# Mutating a minibinder against an HxlR-type target

The starting design is a helical minibinder of 74 residues that sits against an HTH HxlR-type domain-containing protein from Actinomycetes. All structures and binding effects described here are computed predictions, not measurements.

Target sequence: MTSGTPIPRECSIADALSVLGERWTFLAIREMVYGAHRFEQIAGFTGATRDILAERLRKLEEHGVVERRQYSARPPRFEYHLTESGQQLLPVLMALATWGHNWASGPVVPRGFLHECGNPLQIDYSCHACGLPVRAEGIEPMPDEPA

Starting design: SEEELALKFALVKEVFSSDEYAALAEAMRAGEEAREAIAEYLREKYGPSADEYIELLNDEEFIEYFLEVYDEEQ

Predicted complex (target, then binder):
């Protein structure tokens, strides 16, 4: 018997995935970033079935990522908009898109995104404190806090 | 509250197909046997997530609201 049977780590990534890690969640957020706010638009552009999309949007609302805004009183109809918290996912979404473009696409690369400069979007990552590139070898977990 | 009724109506309209939406209206109008029949359909198709919609089929206030809005659309 090994002592120290592994247990799941506490982790901010795991916390984020508890909100964002289900199929279609990031794609729904993508559509709201692109200005699609009506349920039918989001369903059509993501390909999610309606019951799944409704559950994803409700969960995002429960976690404060999305809010509903009524745009018709009769019949009552709602739009879905990113909150401030949800808008902070834009850089995350773009990082995923960049990685997917560079490493996950097949020989026929899907259309990427254009930056306002006119070039295909590419994202580099640097440490804010020193400006050097972020590399796996240059990162370690922060030590436990002193008592 | 009317705000809660509006949210629940919008959810039904979002989740269900045009045919299912019309069938829900017909069942709400027709009475208990029809509501039980569509409740069984919803449980079979959607599983446990159907429970909240089945509760609405037995909510007199929601039924009245739903049919009023549905009839205005027709």
């Amino acid at each position: 018997m090994t002592s120290g049977t592994p247990i799941p780590r506490e982790c901010s990534i795991a916390d984020a995935l508890s909100v964002l890690g289900e199929r279609w969640t990031f794609l729904a957020i993508r559509e709201m970033v692109y200005g699609a706010h009506r349920f039918e638009q989001i369903a059509g552009f993501t390909g999610a079935t309606r019951d799944i999309l409704a559950e994803r949007l409700r969960k995002l609302e429960e976690h404060g990522v999305v809010e509903r805004r009524q745009y018709s009183a009769r019949p009552p109809r709602f739009e879905y908009h990113l909150t401030e918290s949800g808008q902070q996912l834009l850089p995350v979404l773009m990082a995923l898109a960049t990685w997917g473009h560079n490493w996950a696409s097949g020989p026929v690369v899907p259309r990427g995104f254009l930056h306002e400069c006119g070039n295909p979007l590419q994202i580099d990552y640097s440490c804010h404190a020193c400006g050097l590139p972020v590399r796996a070898e240059g990162i370690e977990p922060m030590p436990d806090e002193p008592a | 509250s009317e705000e809660e009724l509006a949210l629940k109506f919008a959810l039904v309209k979002e989740v269900f197909s045009s045919d299912e939406y019309a069938a829900l209206a017909e069942a709400m109008r027709a009475g208990e046997e029809a509501r039980e029949a569509i409740a069984e359909y919803l449980r079979e198709k959607y599983g446990p997530s159907a429970d909240e919609y089945i509760e609405l089929l037995n909510d007199e206030e929601f039924i009245e609201y739903f049919l009023e809005v549905y009839d205005e659309e027709q």

Binder helix 1 lies across the target's P75, P76 and F78 and reaches F39, R50, D51 and Y80. Helix 5 follows the target loop from R74 to P76, while helices 3 and 4 meet the target's D51 and R58, respectively. Each variant carries a mutation in the binder and is compared with the parent sequence, meaning the best design so far.

## 1. E14V

What is your best estimate: does E14V strengthen, weaken or preserve binding?

Result: It weakens binding greatly, by this estimate.

In helix 1, E14 rests against the target's F39 and Y80, hydrogen-bonds to Y80 and has a backbone hydrogen bond with R50. With valine, the binder cannot be placed reliably. Valine probably lacks both the reach and the polar tip this site calls for, and E14 stays.

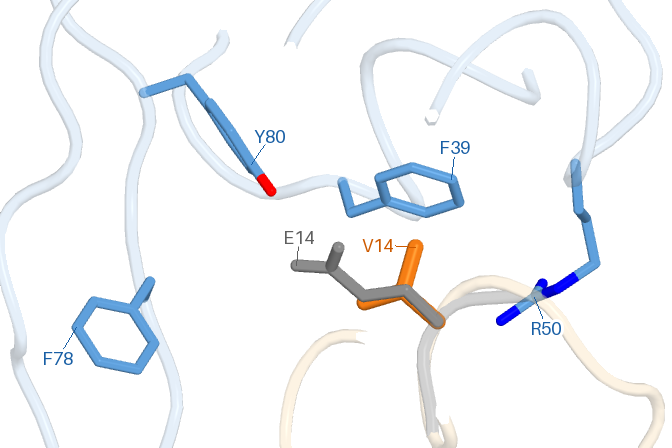
E14V is laid onto the parent's pose, with the old side chain gray, the new one orange and target residues F39, R50, F78 and Y80 blue. Only one of the repeated predictions is pictured each time, with dashes for its possible hydrogen bonds; some don't hold up in repeat predictions, and the text doesn't count them.

## 2. L7E

Which label would you predict for L7E: beneficial, detrimental or neutral?

Result: Strongly detrimental, as computed.

L7 in helix 1 lies against the target's F78, and the glutamate variant has no dependable docking position. The likely cost is putting a charge where a hydrophobic side chain covered an aromatic ring. Leucine is kept.

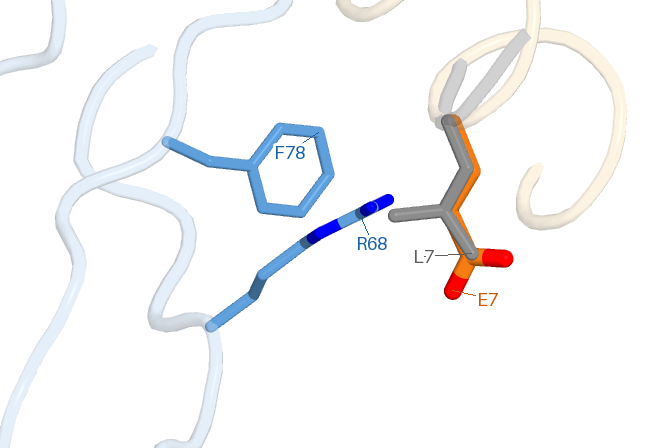
L7E is overlaid on the parent's pose beside target residues R68 and F78.

## 3. V69A

Is V69A expected to enhance or reduce affinity?

Result: It is expected to reduce it sharply.

V69 in helix 5 nestles against the target's R74 and P75. Alanine has two fewer carbons, and the variant's placement becomes uncertain, suggesting that valine's bulk helps seat the helix on this loop. The mutation is dropped.

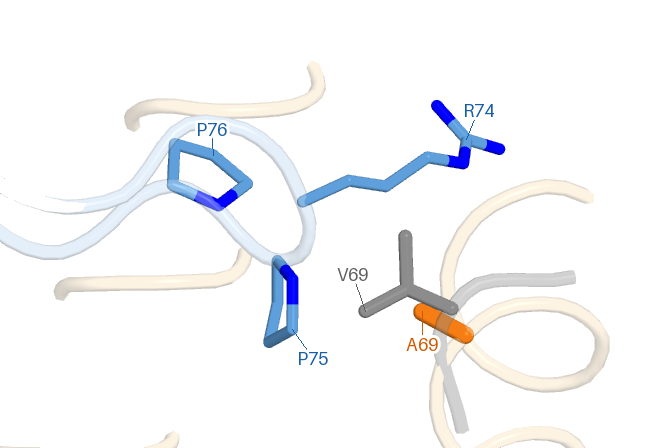
V69A is shown with target residues R74, P75 and P76.

## 4. Y46W

Would you estimate that Y46W strengthens, weakens or preserves binding?

Result: It roughly preserves binding, by this estimate.

Y46 in helix 3 leans on the target's D51, and tryptophan does the same. The larger ring seems to fit without finding another partner, so the parent sequence is unchanged.

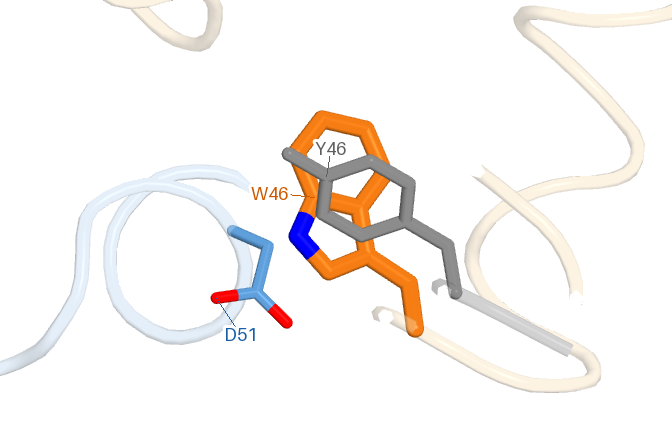
Y46W appears next to the target's D51.

## 5. Y46R

Is the prediction for Y46R beneficial, detrimental or neutral?

Result: About neutral, in the prediction.

Arginine replaces tyrosine's contact with the target's D51 with a salt bridge. Opposite charges attract, but pairing them costs some hydration and flexibility, so the bridge may only repay the loss of the ring. Tyrosine remains.

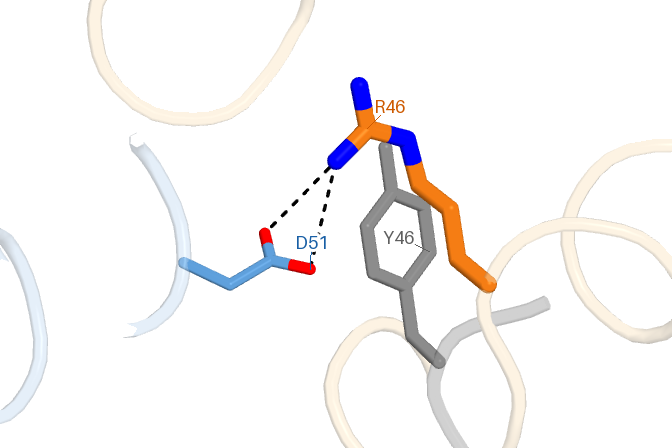
Y46R is drawn with the target's D51.

## 6. Y46I

Do you expect Y46I to be affinity-enhancing or affinity-reducing?

Result: It is expected to be strongly reducing.

With isoleucine in place of the tyrosine touching the target's D51, no convincing bound arrangement emerges. Tyrosine, tryptophan and arginine all reach far, whereas isoleucine is shorter and branches near the backbone, so length or shape may be what matters. The variant is set aside.

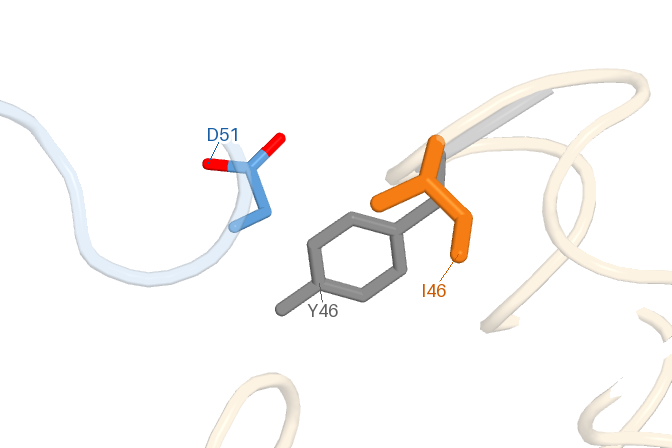
Y46I is superimposed on the parent's pose near the target's D51.

## 7. F16W

By your best estimate, does F16W strengthen, weaken or preserve binding?

Result: It weakens binding, by this estimate.

F16, in the loop after binder helix 1, only grazes the target's R50, yet tryptophan leaves the docking in doubt. So faint a contact does not explain the loss, though a larger ring might disturb the binder's own fold. F16 is retained.

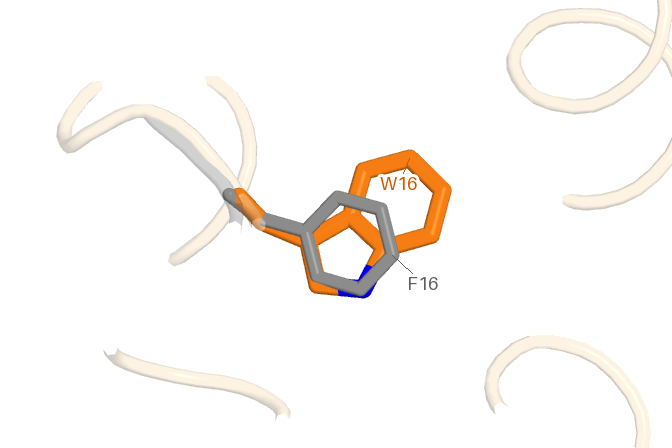
F16W is shown with no target residue close enough to draw.

## 8. K13W

Which predicted label fits K13W: beneficial, detrimental or neutral?

Result: Strongly beneficial, as computed.

K13 in helix 1 holds a positive charge close to the target's positive R77. Tryptophan instead lies against that arginine, and binder E73 gains a salt bridge to it, although binder V69 loses its contact with target R74. Relief of repulsion and a broad ring for the arginine to rest on probably both help. K13W joins the parent sequence.

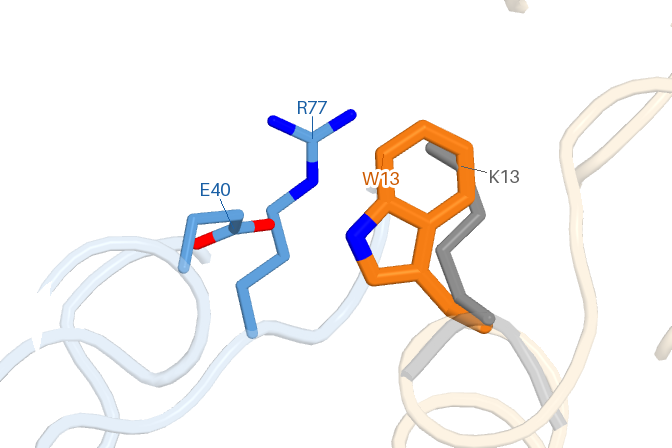
K13W is drawn with target residues E40 and R77.

## 9. E73W

Should we expect E73W to enhance or reduce affinity?

Result: It is expected to reduce it.

E73 in helix 5 touches the target's P75 and now pairs with its R77. Tryptophan keeps the proline contact but cannot form the salt bridge, and binder Y65 also parts from target P76. Charge appears more useful than bulk here, so E73 stays.

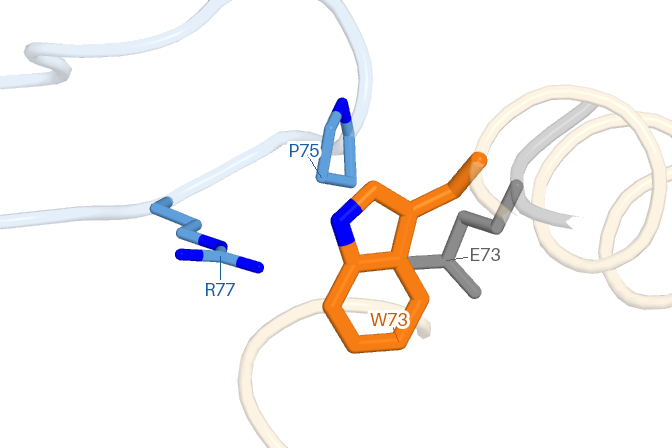
E73W appears beside target residues P75 and R77.

## 10. E72A

What would you estimate for E72A: stronger, weaker or preserved binding?

Result: Weaker, by this estimate.

E72 in helix 5 runs alongside the target's R74 and forms a salt bridge with it. Alanine makes no lasting contact with the target. Although binder E68 pairs with the same arginine, the second glutamate seems to contribute, and it is kept.

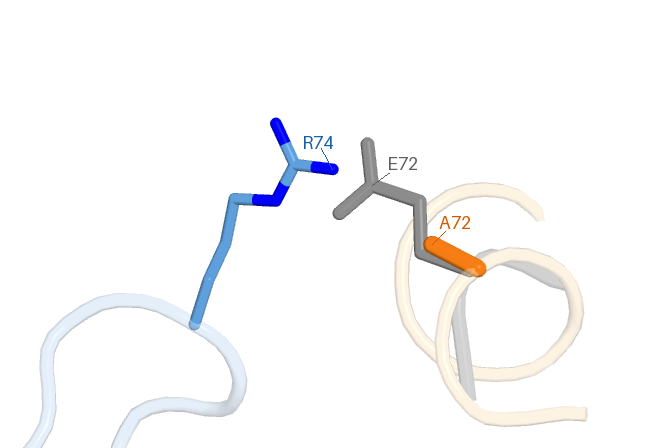
E72A is shown with the target's R74.

## 11. E52D

Would you predict E52D to be beneficial, detrimental or neutral?

Result: Essentially neutral, in the prediction.

E52 in helix 4 forms a salt bridge with the target's R58. Aspartate has the same charge but is a carbon shorter and holds no consistent contact. That bridge apparently adds little, and the parent sequence stands.

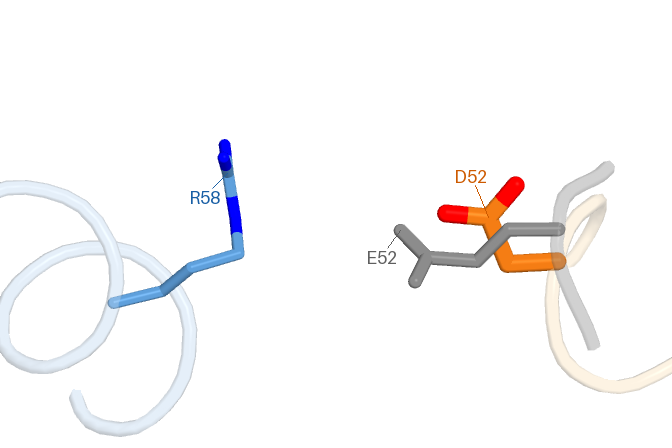
E52D is drawn with the target's R58.

## 12. E14M

Is E14M expected to be affinity-enhancing or affinity-reducing?

Result: It is expected to be sharply reducing.

Methionine has the length that valine lacked, but it cannot reproduce glutamate's hydrogen bonding to the target's Y80. Again the binder finds no well-defined position. Together, the two variants suggest that the carboxylate itself matters, and E14 remains.

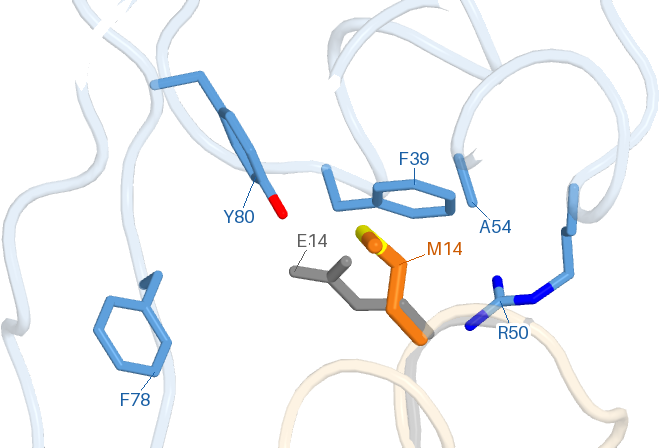
E14M is laid onto the parent's pose among target residues F39, R50, A54, F78 and Y80.

## 13. V15F

Can you estimate whether V15F strengthens, weakens or preserves binding?

Result: It strengthens binding greatly, by this estimate.

At the end of helix 1, both valine and phenylalanine touch the target's D51. The new contacts arise nearby: binder A10 meets target P76, binder W13 meets target E40, and binder F16 gains a backbone hydrogen bond with target R50. The larger side chain may settle the whole helix more snugly. V15F is carried forward alongside K13W.

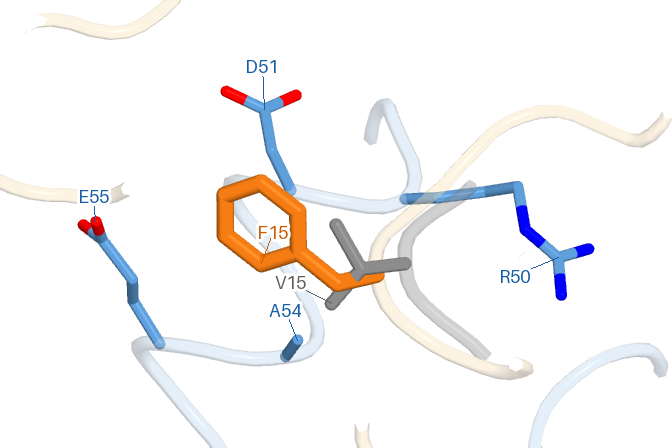
V15F appears with target residues R50, D51, A54 and E55.

## 14. A10V

Which label do you predict for A10V: beneficial, detrimental or neutral?

Result: About neutral, as computed.

Like alanine, valine at this helix 1 position contacts the target's P76 and F78, but neighbouring binder residue F9 loses touch with target P75. Any gain from the added bulk may be offset by that loss. Alanine is kept.

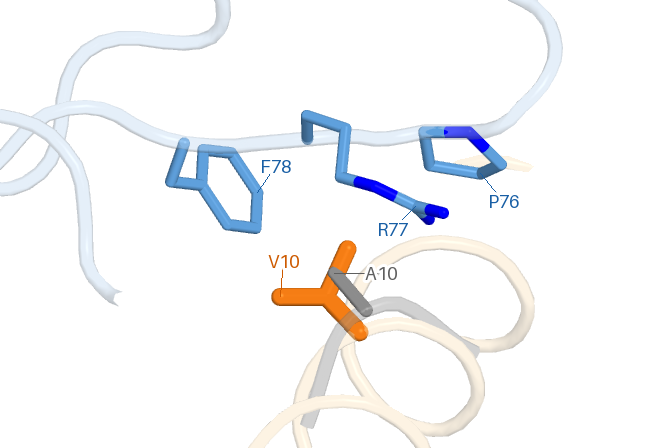
A10V is shown with target residues P76, R77 and F78.

## 15. F16D

Would you expect F16D to enhance or reduce affinity?

Result: It is expected to reduce it greatly.

Binder F16 now has a backbone hydrogen bond with the target's R50. Aspartate might seem a natural partner for arginine, yet the variant yields no trustworthy complex. Since tryptophan also fares worse here, phenylalanine's particular size and hydrophobicity may hold the loop in shape. F16 stays.

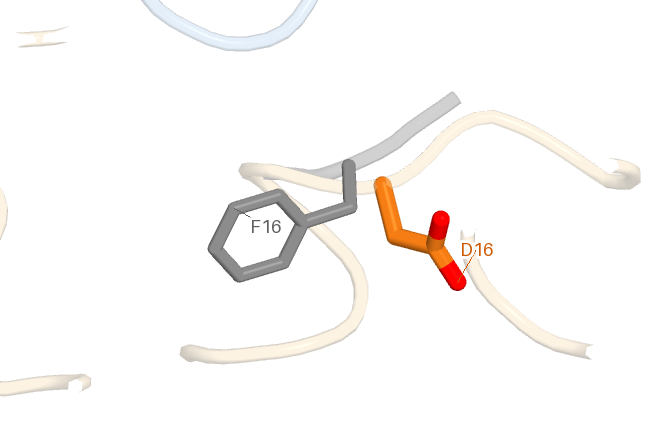
F16D is overlaid on the parent's pose, with no target residue near enough to draw.

## 16. E52H

In your estimate, does E52H strengthen, weaken or preserve binding?

Result: It roughly preserves binding, by this estimate.

Histidine gives up the salt bridge to the target's R58 and forms no stable contact in its place. As with aspartate, little changes, which suggests that binder position 52 carries little of the interface. The mutation is not adopted.

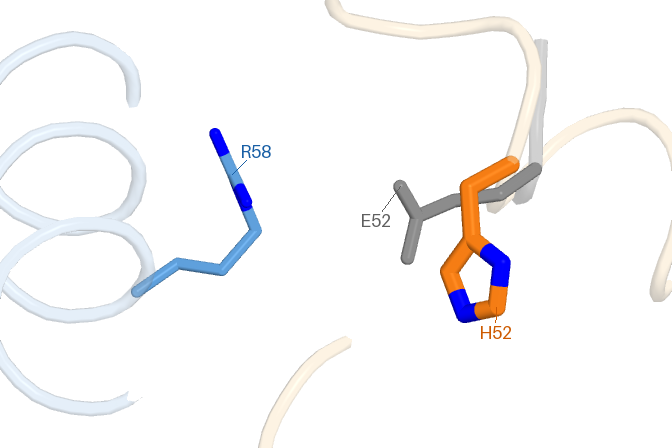
E52H is drawn with the target's R58.

## What this target wants from a binder

The best design overall is K13W+V15F. It is predicted to bind far better than the starting design, and its interface is modelled with confidence.

Final sequence: SEEELALKFALVWEFFSSDEYAALAEAMRAGEEAREAIAEYLREKYGPSADEYIELLNDEEFIEYFLEVYDEEQ

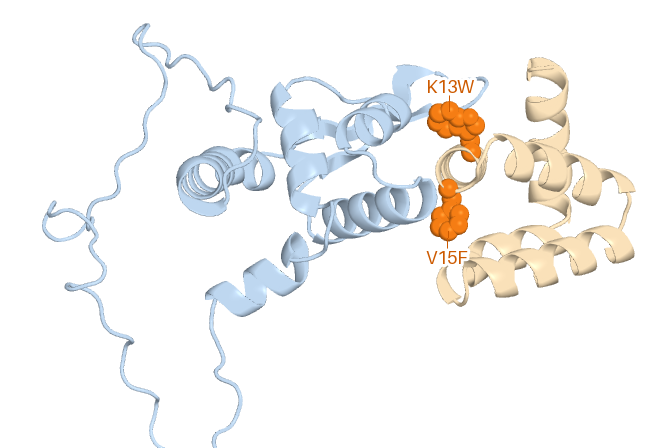
The whole final complex is shown with the target pale blue, the binder pale orange and the side chains of K13W+V15F as orange spheres.

The predictions favor an interface built on binder helix 1. They call for a hydrophobic L7 against target F78, an aromatic W13 against target R77 and E40, a glutamate at position 14 to hydrogen-bond with target Y80, and a bulky F15 beside target D51. Phenylalanine is preferred at position 16 in the following loop.

On binder helix 5, they favor V69 against the target's R74 and P75, with acidic E72 and E73 pairing with target R74 and R77, respectively. Binder position 46 accepts tyrosine, tryptophan or arginine, position 10 takes alanine or valine, and position 52 can do without its salt bridge.

In the binder, the predictions argue against a negative charge at 7 or 16, lysine at 13, and hydrophobic replacements for E14. They also disfavor tryptophan at 16 or 73, isoleucine at 46, and trimming 69 or 72 to alanine.